A single aspartate sits amid the binding site on the ParE toxin of the parDE type II toxin-antitoxin system from an unclassified Candidatus Kentron. It lies on a helix, in a site that also takes in small nonpolar side chains and an arginine-bearing strand.

The target sequence is: MKESRVRLSEKTDESLYEIHDYLTLSGSNVDLASAFVAGLGNYMEKALSFFPGRFPLYKGNIRRAVYPKNTNYLICFEINEDSAEVFVLDVVNARRYTRYKDLM

The starting binder, an antibody Fv, is: VH: QVQLVQSGAEVKKPGASVKVSCKAFGYLFILYQMHWVRQAPGQGLEWVGWINTYSGETKYAQKFQGRVTMTRDTSISTAYMELSRLRSDDTAVYYCARLAFFNSDKPLNVWGQGTMVTVSS VL: DIQMTQSPSSVSASVGDRVTIACRASQDISIDLNWYQQRPGKAPQLLIYAASILKSGVPSRFSGSGSGTDFTLTINSLQPEDFATYYCQQFYSGRATFGGGTKLEIK

Modelled complex:
């Protein structure tokens, strides 16, 4: 079974920092917010490296995976079959969809 | 500001072990992998391995497999590299280096100052 | 492991010259190639990542190109501070490897 290489876009990197900031502002201490964001990042790599095509198409070639440990977080990505790569375009919080509407 | 500060120089005899520390400042430690790279005097750069600072997962260059152990203590934002059964050709400057993001393909962009390890009888 | 072959091992050039350094991977690494500069007695510093993207603050006289197995670092209009050793490095397989280095000597 071939694994795909997972790459994160600059937008995804920015979104991870924004999620960290949000969690810290919302009352989580810095250590808990960091562990959540690191867990989310680790999930992207592990889950999308194996059979990324199992996740449904959302829009065009963009697929969407739901983070199992907090289903408010959606991971938007594309697959490049020729290079066996997954490119993560963004990660968004669905409960805050109206503020992130242009990102979806 | 983002900074990596390494422990001081070490002098060891053949057969001993050395443990080098790398303390991170100014960023979220568990979001970034930590790499270790060494450079023997007058020689090029040699990758030793990396640690996922969140999970503790490691990957080592085959040359060091069985002799190197990388660990971290997230409570003090510190990564460690321990090299055992030292020999004279392990004499080198050992650097720690950070990637920009965990699971990112972005390059090593912050380097520690280096730790000289001298192995001599 | 992926071998990185760097050439030349050293080059001597004058201020204002254009210098080209080559790096070849033993297998296709896409664009997963970085270039580092190391001045004597200092830690390496990133110049270029993803084969062609300049790190913020790196002078525009530096450029990178290539994909697959063949990569090039070019320095246009060499300056005295460019005296250093340059390394290519891949991170395609999760195991990094470096080229042997190119020492740039300014006449």
């Amino acid at each position: 079974m071939k694994e795909s290489r997972v790459r994160l876009s600059e937008k995804t990197d920015e979104s991870l920092y924004e999620i960290h900031d949000y969690l810290t502002l919302s009352g989580s201490n810095v250590d808990l917010a960091s562990a959540f964001v690191a867990g989310l990042g680790n999930y992207m790599e592990k889950a999308l490296s194996f059979f990324p095509g199992r996740f449904p198409l959302y829009k065009g070639n963009i697929r969407r995976a739901v983070y199992p440990k907090n289903t408010n977080y959606l991971i938007c990505f594309e697959i490049n079959e020729d290079s066996a790569e997954v490119f993560v375009l963004d990660v968004v919080n669905a409960r805050r969809y109206t503020r992130y509407k242009d990102l979806m | 500001q983002v900074q990596l500060v390494q422990s001081g120089a070490e002098v060891k005899k053949p057969g001993a072990s050395v443990k080098v520390s790398c303390k991170a400042f100014g960023y979220l430690f568990i979001l970034y992998q930590m790499h270790w790279v060494r450079q023997a005097p007058g020689q090029g750069l040699e990758w030793v391995g990396w640690i996922n600072t969140y999970s503790g997962e490691t990957k080592y260059a085959q040359k060091f497999q069985g002799r190197v152990t990388m660990t971290r203590d997230t409570s003090i934002s510190t990564a460690y590299m321990e090299l055992s059964r030292l020999r004279s050709d392990d004499t080198a400057v050992y650097y720690c280096a950070r990637l920009a993001f965990f699971n990112s393909d972005k390059p090593l962009n912050v380097w520690g100052q280096g730790t000289m390890v001298t192995v001599s009888s | 492991d992926i071998q990185m072959t760097q050439s030349p091992s050293s080059v001597s050039a004058s201020v204002g010259d254009r210098v080209t350094i080559a790096c070849r991977a033993s297998q296709d690494i896409s664009i997963d190639l970085n270039w580092y500069q190391q001045r004597p007695g200092k830690a390496p510093q990133l110049l270029i990542y993803a084969a062609s993207i300049l790190k913020s603050g790196v002078p525009s006289r530096f450029s990178g190109s290539g994909s697959g197995t063949d990569f090039t670092l070019t320095i246009n209009s060499l300056q005295p501070e460019d005296f250093a050793t340059y390394y290519c490095q891949q991170f395609y397989s999760g195991r990094a490897t470096f080229g042997g280095g190119t020492k740039l000597e300014i006449k």

All structures here are computed models, and every outcome is a prediction drawn from them, not a measurement. Numbering is sequential along each chain and follows no antibody scheme. Binder residues are marked heavy or light; all others belong to the target. Each round applies swaps to the template, the best design so far.

## Round 1

Heavy F102H replaces a CDR-H3 phenyl ring resting on target G41, and light I31W enlarges a CDR-L1 residue that grazes target R7. The binder bearing them is predicted to engage the target less tightly than the template does. It has no reliable pose, so neither the added polarity nor the added bulk can be singled out.

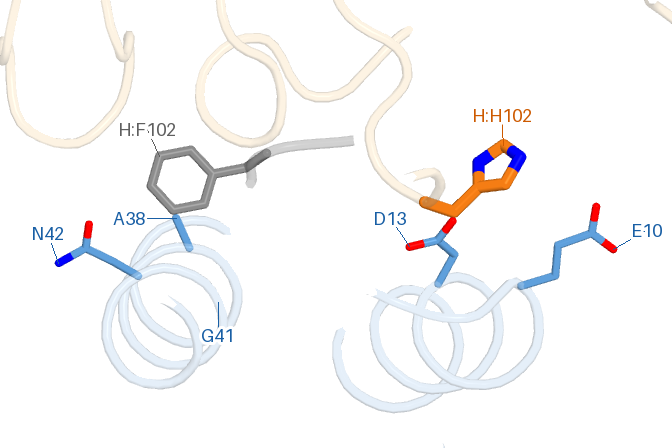
Heavy F102H is laid onto the template's pose, with the old side chain gray, the new one orange, and target residues including D13 and G41 blue. Throughout, dashed lines are the polar contacts of just the one model drawn; the discussion ignores those that don't recur across predictions.

## Round 2

Heavy Y54F removes a hydroxyl in CDR-H2, where tyrosine lies against target A35, A38, G39 and N42. Heavy N103H replaces a CDR-H3 residue hydrogen-bonded to target E45. The variant is predicted to be about as effective as the template, which stays. The phenylalanine keeps A38 and G39, while the histidine only brushes L8, suggesting that the lost contacts matter little here.

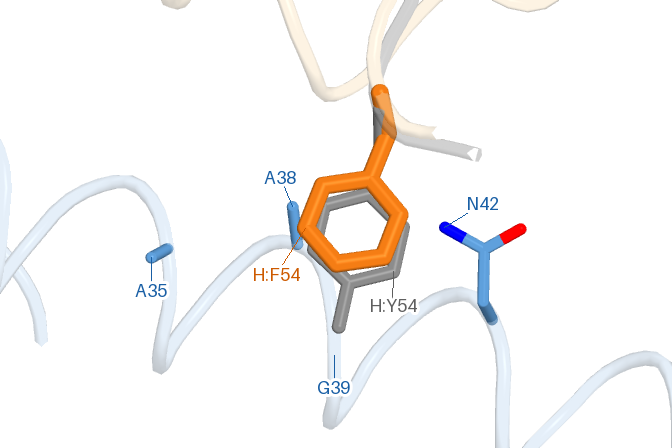
Heavy Y54F is shown with target A35, A38, G39 and N42.

## Round 3

Heavy I30V shortens a CDR-H1 residue touching target S34, A35 and A38, and heavy N103S replaces the partner of E45. Heavy S55N in CDR-H2 and light S52D in CDR-L2 alter residues without lasting target contacts. Predicted binding strength seems lower than for the template. No dependable pose emerges to explain why.

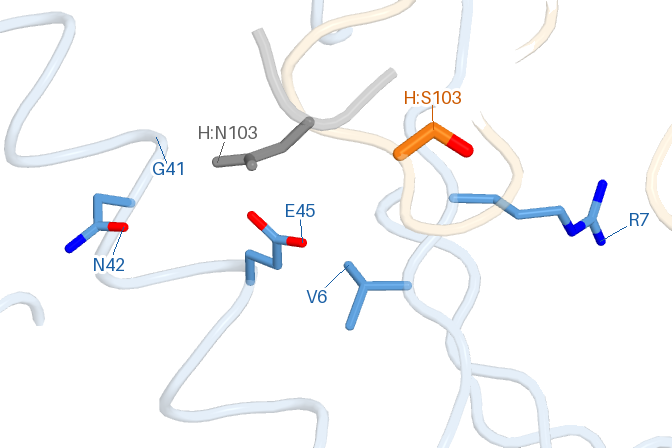
Heavy N103S is shown with target V6, R7 and E45.

## Round 4

Heavy L31T changes a CDR-H1 leucine nestled against target V37 and A38. Light D32N neutralizes a CDR-L1 aspartate salt-bridged to target R5 and R7. The pair is likely a setback for predicted binding. Its pose is uncertain, though losing either nonpolar surface or a complementary charge could account for the result.

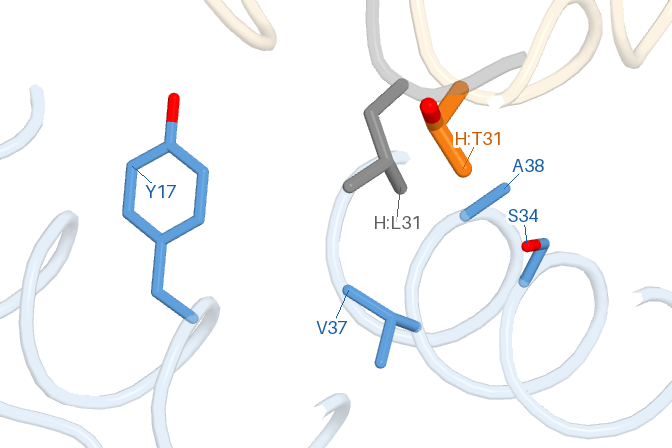
Heavy L31T is shown with target Y17, S34, V37 and A38.

## Round 5

Heavy A100K lengthens a CDR-H3 residue with no stable target contact, while light D32Y replaces the aspartate paired with R5 and R7. The predicted binding call is a gain, and this variant becomes the template.

The lysine forms a salt bridge with target D13 and leans on Y17, which heavy F101 releases. The tyrosine lies against R5, R7 and E85 and hydrogen-bonds to E85, and heavy S104 gains a backbone hydrogen bond to R5. Charge pairing at D13 plausibly helps, but either swap could be responsible.

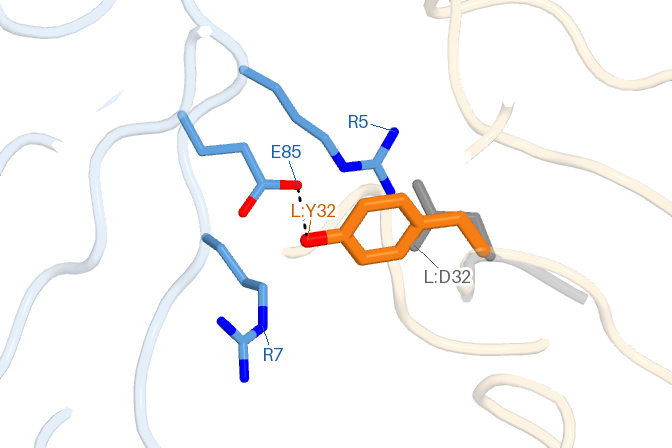
Light D32Y is shown with target R5, R7 and E85.

## Round 6

Heavy F102Y adds a hydroxyl to a ring now touching target L8, L16 and G41. Heavy N103S shortens a residue that now contacts L8 and hydrogen-bonds to D13. This binder is expected to engage the target less tightly than the template does.

The tyrosine sits against A38, G41 and N42 and bonds to the A38 backbone, while the serine bonds to the V6 backbone. These gains may not repay the contacts surrendered at L8, L16 and D13, or the lost bond between heavy N52 and target N42.

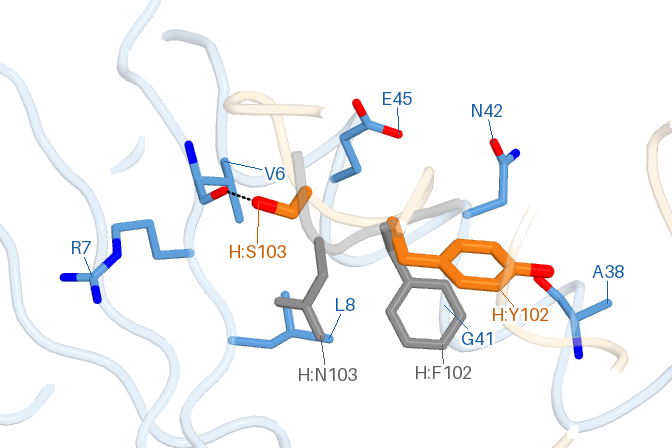
Heavy F102Y and heavy N103S are shown with target V6, L8, A38, G41 and N42.

## Round 7

Heavy K100F replaces the lysine engaging target D13 and Y17, and light Y32E replaces the tyrosine against R5, R7 and E85. The variant is modelled as a weaker binder than the template. The phenylalanine touches D13 and Y17 but cannot form a salt bridge. The glutamate pairs with R5 and R7 but lies near the like-charged E85, and backbone hydrogen bonds to R5 disappear. Any of these could contribute.

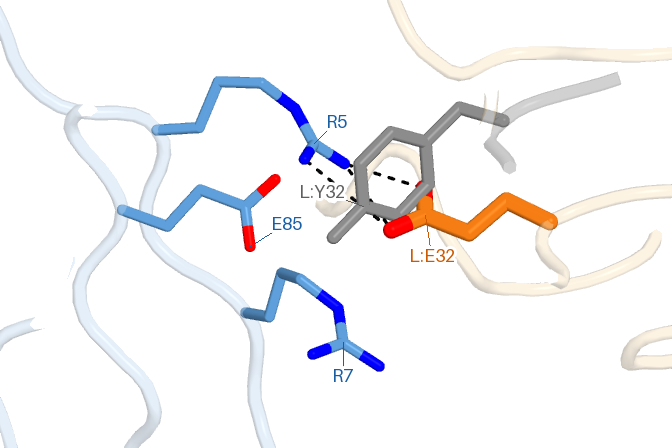
Light Y32E is shown with target R5, R7 and E85.

## Round 8

Heavy I30V trims the residue against target S34, A35 and A38, while light Y32R replaces the tyrosine at R5, R7 and E85. Computed binding strength seems far lower than for the template. No trustworthy pose results, but repulsion between the new arginine and the target's arginines is a reasonable suspect.

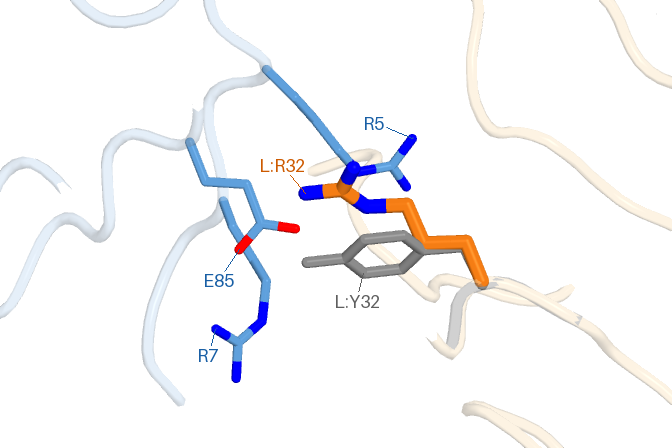
Light Y32R is laid onto the template's pose beside target R5, R7 and E85.

## Round 9

Heavy Y32W replaces a CDR-H1 tyrosine hydrogen-bonded to target Y17, and heavy N52H replaces a CDR-H2 asparagine bonded to target N42. The prediction makes this a likely setback. The tryptophan only skims Y17, and the histidine finds no regular partner. The missing hydrogen bonds probably outweigh new packing by heavy K100 on D13 and heavy F102 on E45.

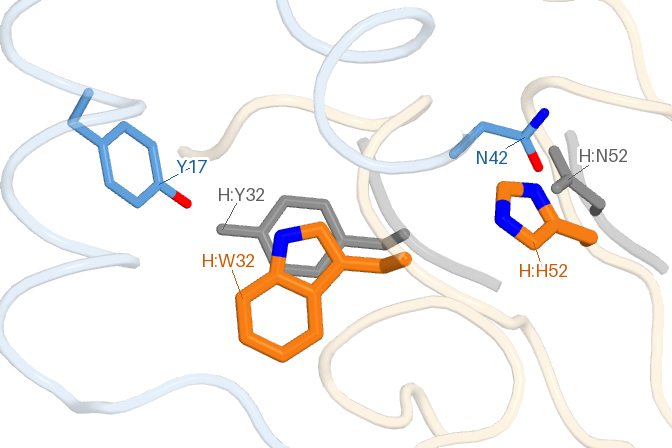
Heavy Y32W and heavy N52H are shown with target Y17 and N42.

## Round 10

Heavy F102Y and heavy N103S return, changing the ring against target L8, L16 and G41 and the asparagine at L8 and D13. Light Y32D restores aspartate where tyrosine meets R5, R7 and E85, and light S52D changes a residue without a lasting contact. The computed binding call is a gain, and all four swaps enter the template.

The pose shifts. Heavy Y102 now keeps L8, L16 and G41 and hydrogen-bonds to D13. Heavy S103 and heavy S104 bond to the V6 backbone, light D32 pairs with R5, and heavy L31 trades A38 for L16. Because the same heavy swaps lose in round 6, the light swaps appear to make the difference, perhaps by favoring this pose, although light D52 has no steady partner.

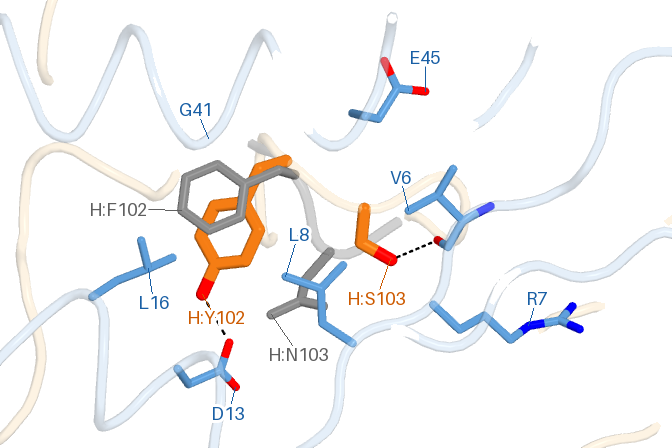
Heavy F102Y and heavy N103S are shown with target V6, L8, D13, L16 and G41.

## Round 11

Heavy L31N puts an amide where leucine touches target L16 and V37, and heavy K100R changes the salt-bridge partner of D13. This binder is predicted to engage the target about as tightly as the template, which is kept. The arginine preserves the bridge and bonds to the L8 backbone, and heavy Y32 gains a bond to D13. However, the asparagine makes only glancing contacts, and heavy Y102 leaves L8, D13 and L16. Gains and losses may cancel.

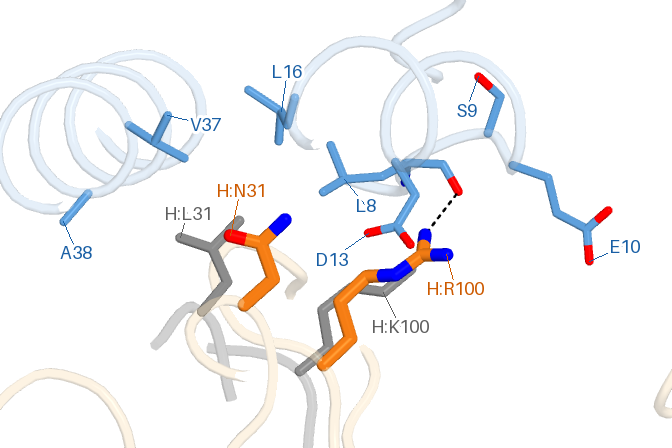
Heavy K100R and heavy L31N are shown with target L8, D13, L16 and V37.

## Round 12

Heavy Y54L replaces the ring now lying on target S34, A35 and A38, and heavy K100H replaces the lysine paired with D13. The variant is a stronger predicted binder and becomes the template.

The histidine hydrogen-bonds to D13, as does heavy Y32, while heavy Y102 gives up D13 and L8 for A38. The leucine just brushes S34 and A38. Hydrogen-bond donors may serve D13 well without a salt bridge, though neither swap is tested alone.

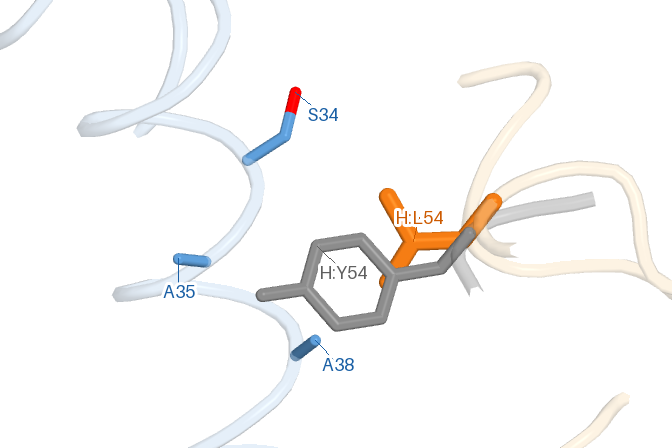
Heavy Y54L is shown with target S34, A35 and A38.

## Round 13

Heavy L31K and heavy Y32R put positive charges in place of the leucine on target L16 and the tyrosine bonded to D13. Predicted binding strength seems far lower than for the template. The pose is unresolved, but adjacent charges may be costly to bury beside the nonpolar L16, even with an aspartate nearby.

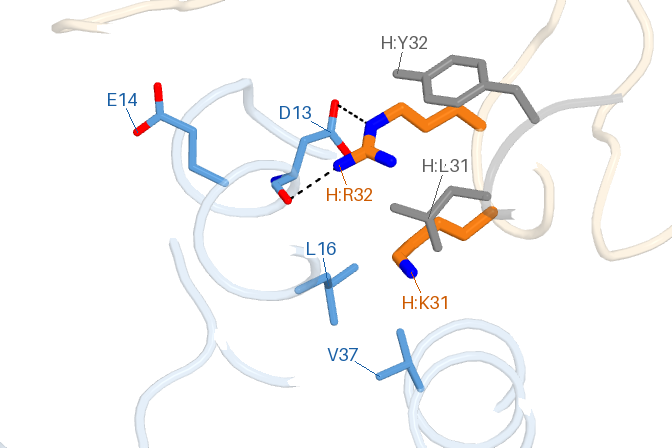
Heavy L31K and heavy Y32R are shown with target D13, E14, L16 and V37.

## Round 14

Heavy H100G removes the side chain bonded to target D13, and light I53N changes a CDR-L2 residue that grazes E85. The pair is likely a large setback in the model. The glycine makes no stable contact, the asparagine only skims S83, and the pose shifts. Heavy Y32 stops packing against D13, and heavy Y102 leaves A38. Glycine may both remove an anchor and loosen the loop.

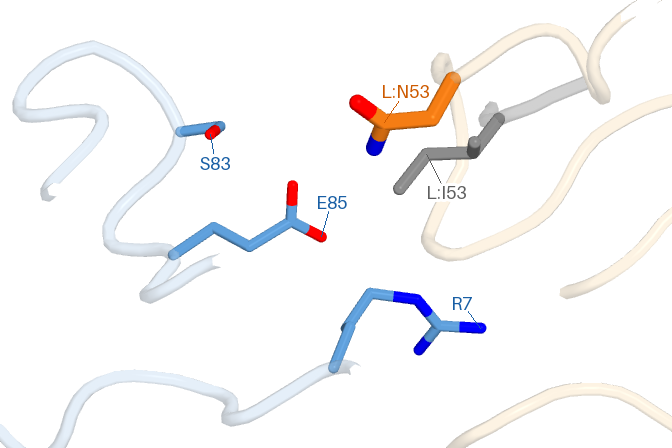
Light I53N is shown with target R7, S83 and E85.

## Round 15

Heavy Y32L and heavy H100F put nonpolar side chains in place of those hydrogen-bonded to target D13. The predicted binding call is a large loss. No pose is reliable enough to inspect, but neither new side chain can donate a hydrogen bond, which could leave the carboxylate unsatisfied.

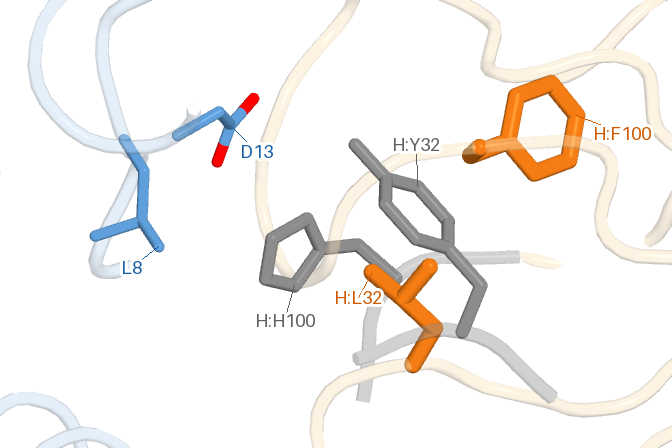
Heavy Y32L and heavy H100F are shown with target L8 and D13.

## Round 16

Heavy S103Y enlarges the serine bonded to the target V6 backbone, and light S30D changes a CDR-L1 serine that brushes R5. This binder is expected to engage the target far less tightly than the template does. The tyrosine moves to L8, touching it and bonding to its backbone, while the aspartate finds no lasting partner. Heavy Y32 also loses its packing on D13. A bulky ring may disturb the close fit along the strand.

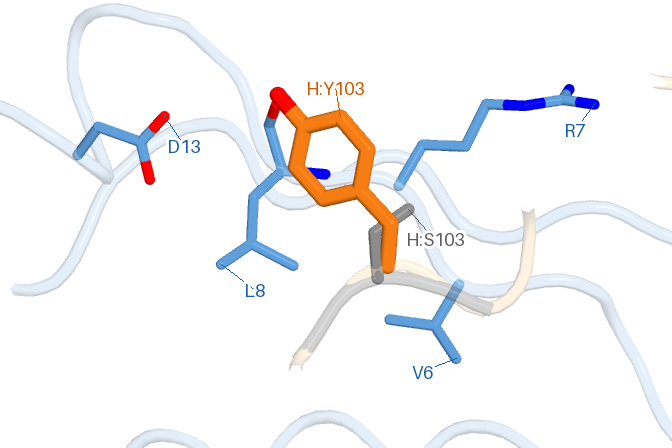
Heavy S103Y is shown with target V6, R7, L8 and D13.

## Round 17

Heavy L28V shortens a CDR-H1 leucine resting on target Y17 and H20, and heavy S103R replaces the serine bonded to V6. The variant is modelled as a far weaker binder than the template, with no settled pose. Valine may fall short of the helix, or arginine may fit poorly beside the positively charged strand.

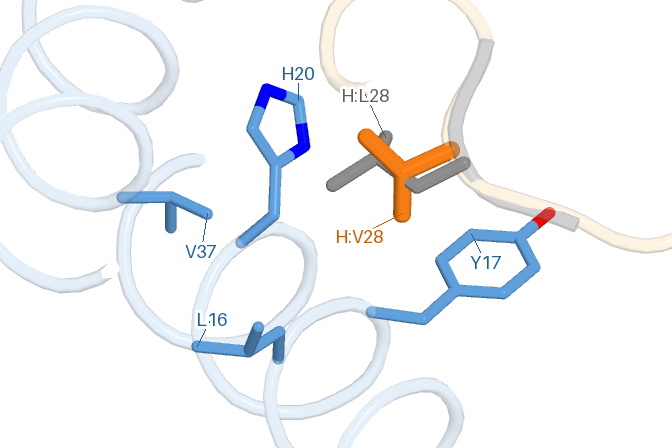
Heavy L28V is laid onto the template's pose beside target L16, Y17, H20 and V37.

## Round 18

Heavy F101L, on its own, shrinks a CDR-H3 residue that no longer holds a steady target contact. Predicted binding strength seems higher than for the template, and the swap is kept. The leucine has no steady contact either, so the contacts do not explain the gain.

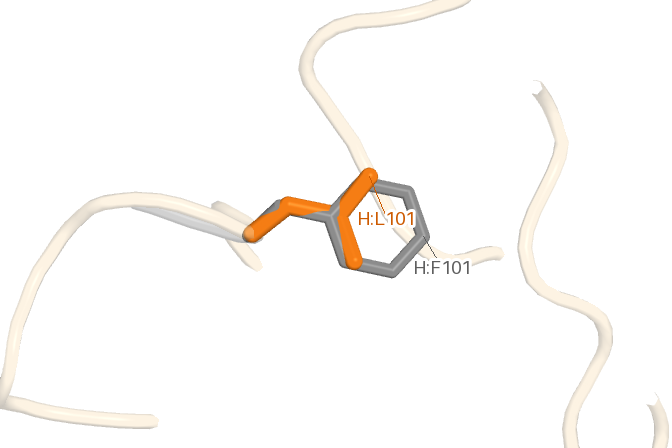
Heavy F101L is shown, with no target residue near enough to draw.

## What the predictions favor

The round 18 design is the best overall, with a confidently modelled interface and far better predicted binding than the start. It carries heavy Y54L, A100H, F101L, F102Y and N103S, together with light S52D.

Its sequence is: VH: QVQLVQSGAEVKKPGASVKVSCKAFGYLFILYQMHWVRQAPGQGLEWVGWINTLSGETKYAQKFQGRVTMTRDTSISTAYMELSRLRSDDTAVYYCARLHLYSSDKPLNVWGQGTMVTVSS VL: DIQMTQSPSSVSASVGDRVTIACRASQDISIDLNWYQQRPGKAPQLLIYAADILKSGVPSRFSGSGSGTDFTLTINSLQPEDFATYYCQQFYSGRATFGGGTKLEIK

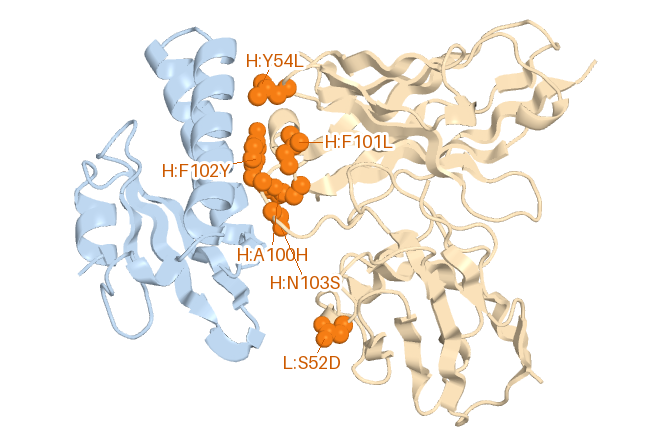
The whole final complex shows the target in pale blue, the binder in pale orange, and side chains that differ from the start as orange spheres.

Around target D13, the predictions favor hydrogen-bond donors: tyrosine at heavy 32 and histidine at heavy 100, where lysine and arginine also serve in earlier designs. Along the strand, they favor small polar residues, with heavy S103 and heavy S104 bonding to the V6 backbone and the latter also to E45. Aspartates meet the target's arginines, heavy D105 pairing with R5 and R7 and light D32 with R5, which light I31 also touches.

On the helices, the favored side chains are nonpolar or aromatic: heavy L28 on Y17 and H20, heavy I30 on S34, heavy L31 on L16, and heavy Y102 on A38, G41 and N42. The pairing of heavy Y102 and heavy S103 depends on context, gaining only alongside the light-chain aspartates of round 10. Leucine over phenylalanine at heavy 101 is the only preference shown by a lone swap.

The warnings all come from combined swaps and are therefore tentative. The predictions disfavor stripping D13 of its donors, putting bulky residues at heavy 103, and adding positive charge at light 32 or at heavy 31 and 32 together.